User: The target is a DinB family protein from Sphingobacteriaceae: MLVKLLLGEFLREAESTRKLLHSIPQNILNFKPSTTSWTTGQLAWHIAEIYNWYPYTVHGNVFNMDEYEDVERDYTDIEKIKARFEENFKKAKQSLETATDEQMSDLWKMTVGEKTVLPETPRIQVIRGFLMNHIYHHRGEMIIYLRINGCKVPGLYGPTYEDEQAMQAEAKPTE

The starting design is a 77-residue minibinder: YKEVVNAMKDVLKKGDAASKENLRQVARKFMKEEGSSEEDLDRLDEQMKDASPDDAVMVVYYNVMLNFFGMDPDIFQ

Modelled complex:
Amino acid sequence: MLVKLLLGEFLREAESTRKLLHSIPQNILNFKPSTTSWTTGQLAWHIAEIYNWYPYTVHGNVFNMDEYEDVERDYTDIEKIKARFEENFKKAKQSLETATDEQMSDLWKMTVGEKTVLPETPRIQVIRGFLMNHIYHHRGEMIIYLRINGCKVPGLYGPTYEDEQAMQAEAKPTE
Amino acid sequence: YKEVVNAMKDVLKKGDAASKENLRQVARKFMKEEGSSEEDLDRLDEQMKDASPDDAVMVVYYNVMLNFFGMDPDIFQ
């Protein structure tokens, strides 16, 4: 039951993430809202990369950092960022499809060699905080990047004004 | 990323000044590539100056790996 609810949320929210990434124009990837902020491309890549964390979080009780499969980052090509998301999404989905409710109460930790760098934490708390809520937090930040640049903002938790206009037009068929 | 993690493991295994200095250099390079400020780089250097091997690994974790993952572990401790 618990994993089934997590998978359902994951699939719905991943579709929202996909919509968001597809809303990012190539020409704003170098934009920074402040000198201490990530660029649009860095934030977008980070959102996509959190999906690569799922296999390491959902299965196994110890994540050894030297086992993480990173790739060369490209913050300046929106098509590569979207492709990275789809690669990661596929692995994340599979990890949840093969998870069990019993695994959710297991303690999970992160290590480098034998040293613990992130202490034991219930797996469900890690999935909730480090993965799901973390993605949602950054999607909220990305919305502001889009608005500052005058971009169309996708409806992630409800319709935007533009979405409502389209739905109203669609619901009034011309006979 | 692998270079940083391998340097961290090397410090944990050897615990000598050479492995700690190598970790500092690899971490600095990675931070520059990820867009860290000179202030952030100076903070890394200062924090590592007299750090034990274990502390040096944690300094790199907090300054480099935590920013790489965009997480704050304090929300879970």

Where do they meet?

Model: The binder's first and fourth helices lie against target M65, D66 and the V112 to V117 stretch. Its C-terminal end reaches target W53, F130 and H134, and its second helix touches target Y75. All structures and binding changes here are computed predictions, not laboratory measurements.

User: What does E34->N/Y61->F do to the binder?

Model: The modelled interface improves, making this the current lead. Binder N34 keeps the hydrogen bond to target Y75 and adds one to R73. On helix 4, F61 retains target M65 and V117 and gains M110 and L118. Dropping the hydroxyl plausibly suits that nonpolar patch, though neither mutation is tested alone.

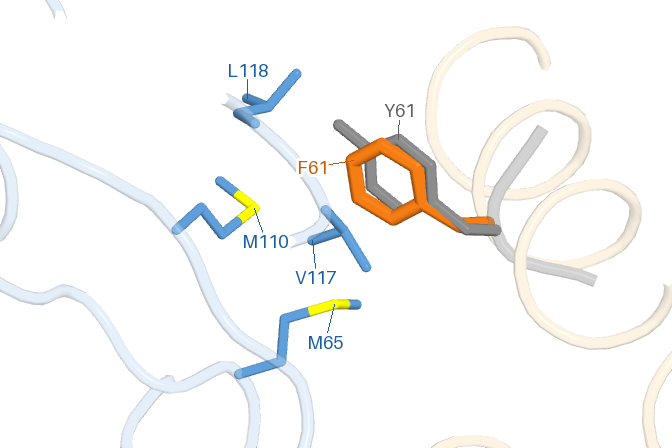
Binder Y61->F beside target M65, M110, V117 and L118, with the old side chain gray, the new one orange and target residues blue. Here and below, any dashes link polar atoms that lie close in one sampled model; the text goes by what most predictions agree on, which may be fewer bonds.

User: And Y1->H/D54->N/M65->E?

Model: This design is expected to be a weaker binder than the current lead. Binder H1 loses tyrosine's hydrogen bond to the target M65 backbone, and neutral N54 gives up the salt bridge to target K115. Binder E65 rests against target M65, perhaps a poor place for a charge.

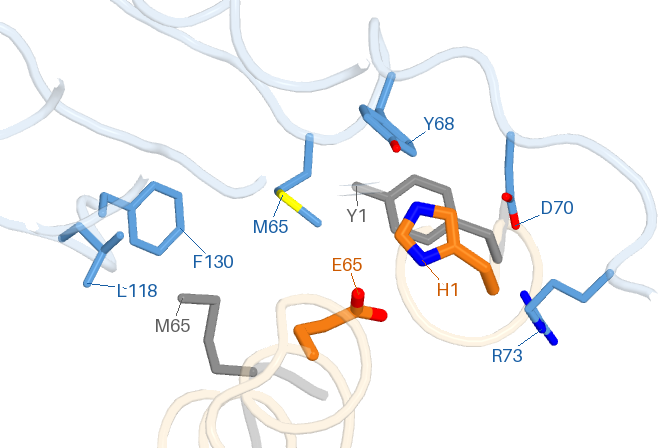
Binder Y1->H and M65->E with target M65, Y68, D70 and F130.

User: What about M8->A/N34->K/M71->Q?

Model: It ranks far worse, and no reliable binding arrangement emerges. In the current lead, binder M8 touches target V112, and M71 lies against target W53, F130 and H134. Shrinking one and making the other polar could undermine both patches, while K34 might repel target R73.

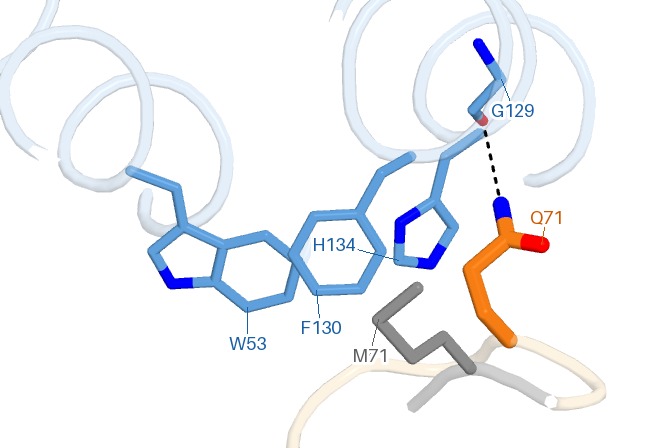
Binder M71->Q near target W53, F130 and H134.

User: How does M58->Q/F69->W fare?

Model: The modelled interaction is about as strong, so the lead stands. Binder Q58 still contacts target K115 and V117, adding a hydrogen bond to the V117 backbone. The larger W69 spreads from target W53 to F63, Y68 and F130, and its backbone bonds to H134 instead of H46. Binder M71 loses target W53, so gains and losses may cancel.

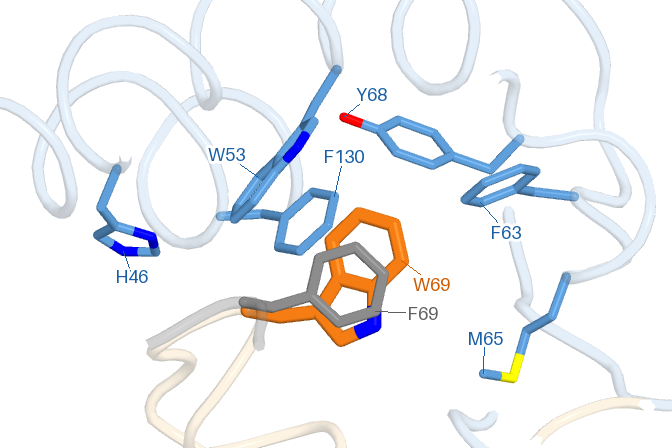
Binder F69->W among target W53, F63, Y68 and F130.

User: What happens with V5->I/V57->T/F68->P?

Model: These mutations are predicted to destabilize the complex. Binder I5 keeps target M65 but loses D66, while T57 sits more fully against target K115. P68 abandons the ring's contacts with target Y68, D70 and R73. Proline may also distort helix 4, making it a plausible culprit.

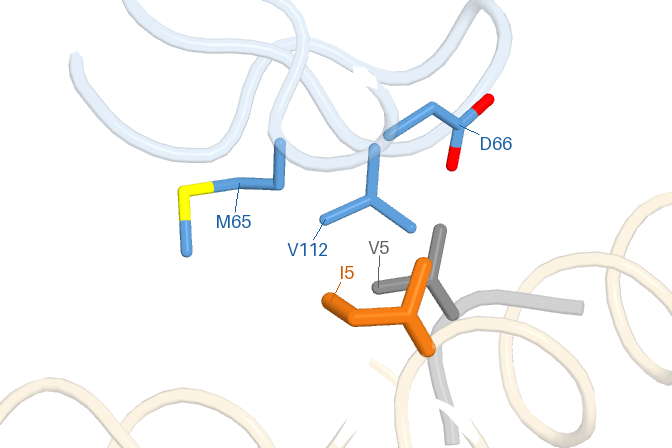
Binder V5->I near target M65, D66 and V112.

User: And N34->S/M58->A/F68->R?

Model: The modelled interface deteriorates. Binder S34 lacks the hydrogen bonds to target R73 and Y75, and little A58 loses target V117 and only grazes K115. Binder R68 forms a salt bridge with target D70, but its positive charge sits near target R73, which may offset the benefit.

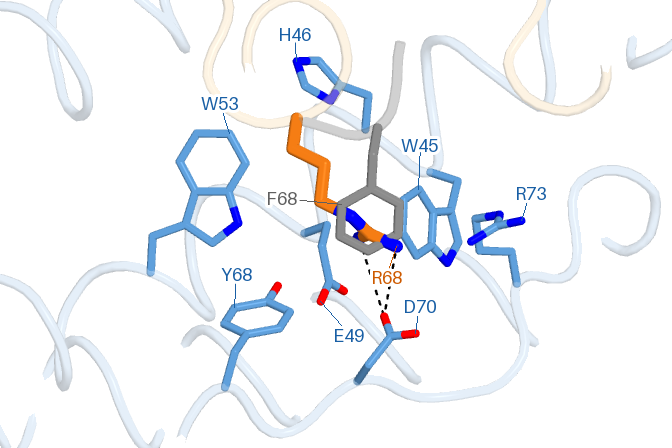
Binder F68->R with target Y68, D70 and R73.

User: What does L12->R/N34->D/M65->Y give?

Model: A much weaker binder is expected, with no dependable placement on the target. Binder L12 lies against target K115, where arginine could be repelled. Tyrosine may crowd the space where binder M65 brushes target L118 and F130. D34 could in principle pair with target R73, but its contacts are unknown.

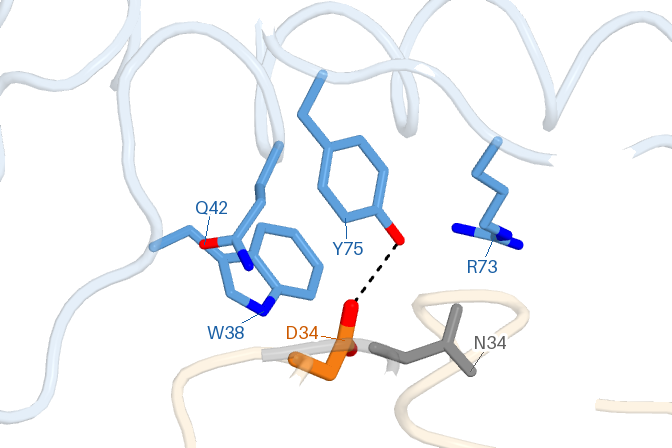
Binder N34->D near target R73 and Y75.

User: How about F61->R/N67->D/F69->Y?

Model: This ranks far below the current lead, and the binding position is uncertain. R61 would put a charge among target M65, M110, V117 and L118, a likely liability. Binder Y69 adds a hydroxyl near target W53, while D67 replaces a residue that only skims target W38. Their separate effects are unresolved.

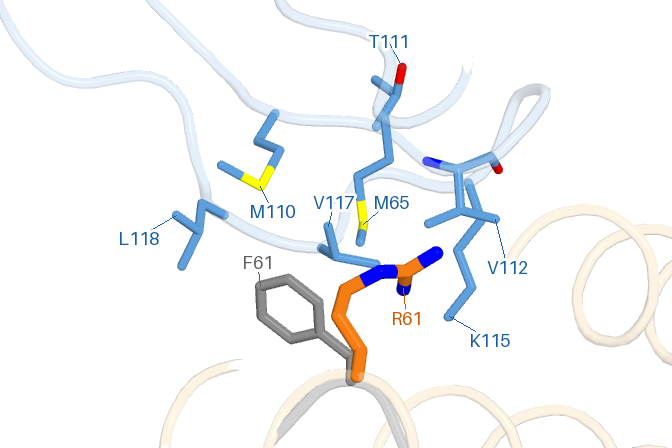
Binder F61->R, laid onto the earlier design's pose, with target M65, M110, V117 and L118.

User: What about N34->E/L66->M?

Model: Predicted binding is essentially unchanged, and neither mutation is kept. Binder E34 hydrogen-bonds to target Y75 and, through a backbone contact, Q42, but merely rests against R73. Binder M66 trades a glancing contact with target W38 for one with L118. Binder F69 gains target F130 as F76 loses it.

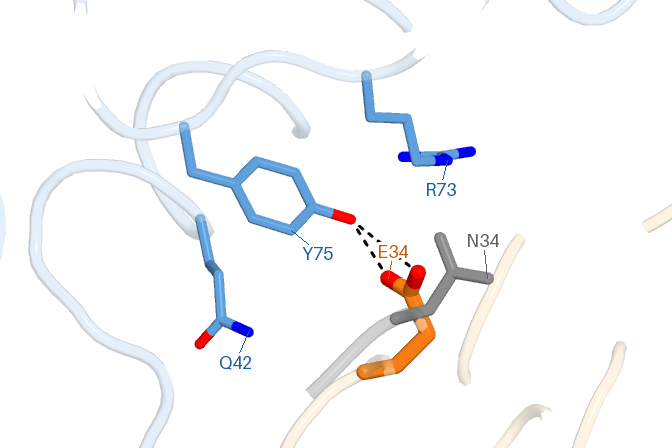
Binder N34->E with target Q42, R73 and Y75.

User: And N34->E/N67->R?

Model: It ranks about level with the lead, which stays. Binder E34 holds target Y75 without the hydrogen bond to R73, and R67 only brushes target T36 and W38. Glutamate and asparagine seem similarly acceptable at 34, hinting that F61 mattered more in the first design.

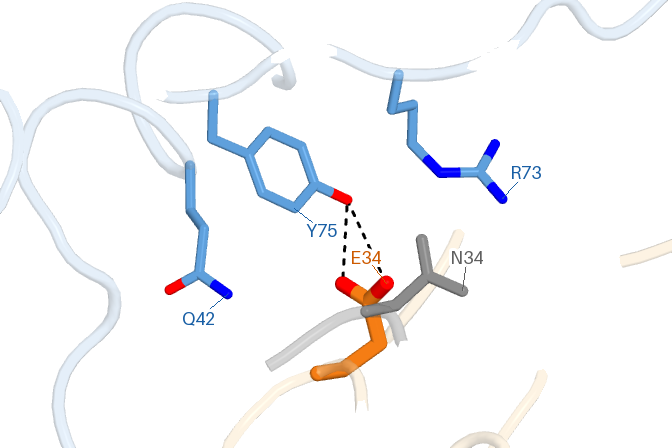
Binder N34->E beside target R73 and Y75.

User: What comes of Y1->V/F68->Y/Q77->I?

Model: The modelled interaction gets stronger, and this becomes the current lead. Binder Y68 preserves the ring contacts with target Y68, D70 and R73, and adds a hydrogen bond to D70. That may outweigh V1 losing the bond to the target M65 backbone. Binder position 77 has no consistent target contact before or after.

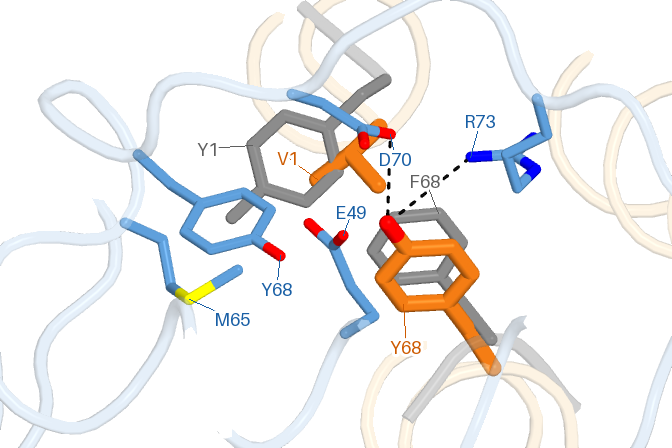
Binder F68->Y and Y1->V with target M65, Y68, D70 and R73.

User: How does L12->Y/S37->A/M65->Q do?

Model: It is predicted to destabilize the complex severely, leaving no trustworthy arrangement. Binder S37 has no regular target contact to lose. Tyrosine at 12 may be too bulky beside target K115, and glutamine at 65 too polar near target L118 and F130. Both positions also change together in an earlier design, so their effects stay entangled.

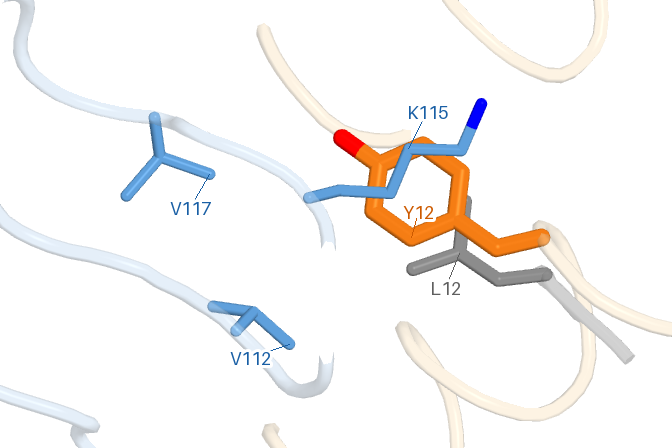
Binder L12->Y near target V112, K115 and V117.

User: And M58->H/M71->F?

Model: The design ranks worse. Binder H58 hydrogen-bonds to target K115 but loses V117, which methionine and glutamine both reach, so a long, flexible side chain may fit best. Binder F71 touches target F130 just as methionine does, and binder V5 loses target D66.

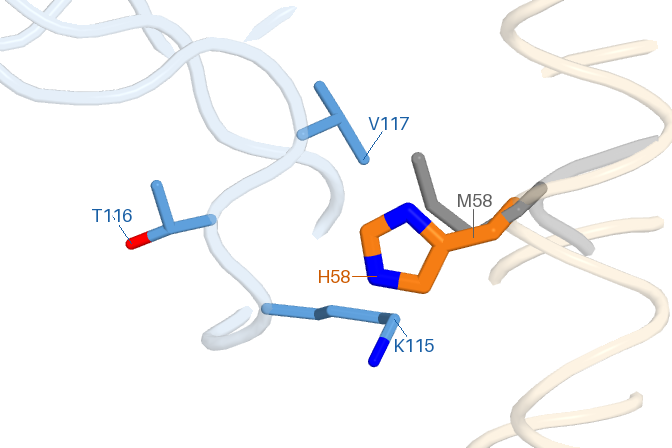
Binder M58->H with target K115, T116 and V117.

User: What does K9->R/F76->L do?

Model: It is expected to be a stronger binder and takes over as the current lead. Binder R9 keeps the salt bridge to target D66, though not the contact with G113. In the binder's tail, L76 leaves target L118, keeps V126, and gains G129, F130 and a backbone hydrogen bond with Q125. Leucine may nestle better against this target helix, although hydrogen bonds to target Y75 and H46 disappear elsewhere.

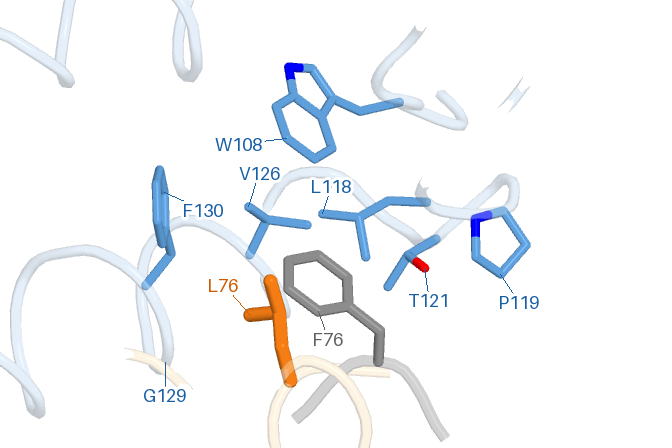
Binder F76->L among target L118, V126, G129 and F130.

User: What about L41->M/N63->V/V64->I?

Model: These mutations are predicted to stabilize the complex, and all are carried forward. Binder I64 reaches target M65, which valine does not steadily touch, and binder F61 regains that same partner. Positions 41 and 63 stay clear of the target, so contacts do not explain any contribution from them.

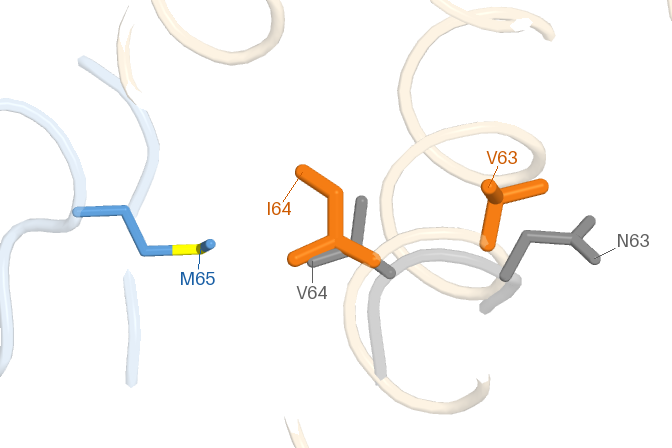
Binder V64->I and N63->V with target M65.

User: Which design is best overall?

Model: That one, which ranks far better than the start and has a confidently predicted interface. It carries Y1->V/K9->R/E34->N/L41->M/Y61->F/N63->V/V64->I/F68->Y/F76->L/Q77->I.

Its sequence is: VKEVVNAMRDVLKKGDAASKENLRQVARKFMKENGSSEEDMDRLDEQMKDASPDDAVMVVFYVIMLNYFGMDPDILI

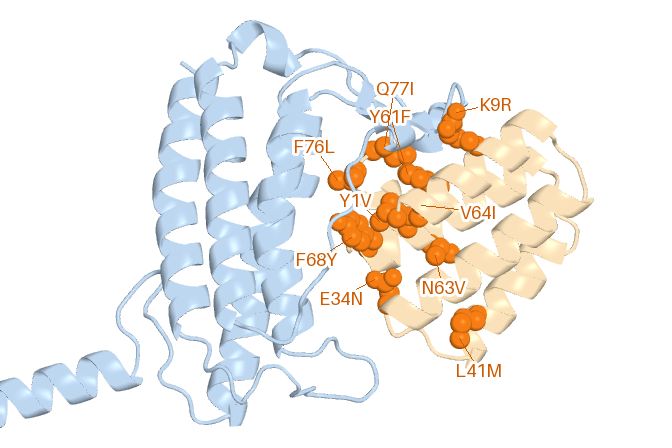
The whole final complex, with the target pale blue, the binder pale orange and side chains that differ from the start as orange spheres.

User: So what does this target want from a binder?

Model: The predictions favor nonpolar cover over two patches. Binder V5, M8, L12, F61, I64 and M65 cover target M65, M110, V112 and V117, helped by a long methionine or glutamine at 58. Binder F69, M71 and L76 cover target W53, G129, F130 and H134, with tryptophan also tolerated at 69 and I77 reaching target L118 and P119.

Around these, they favor a positive residue at binder 9 for target D66, aspartate at 54 for target K115, asparagine or glutamate at 34 near target R73, and an aromatic ring at 68, preferably tyrosine, against target Y68 and R73.

They disfavor charged or more polar replacements at binder 12, 61, 65 and 71, alanine at 8 or 58, histidine at 58, and proline or arginine at 68. Since every design changes several positions at once, these preferences remain inferences.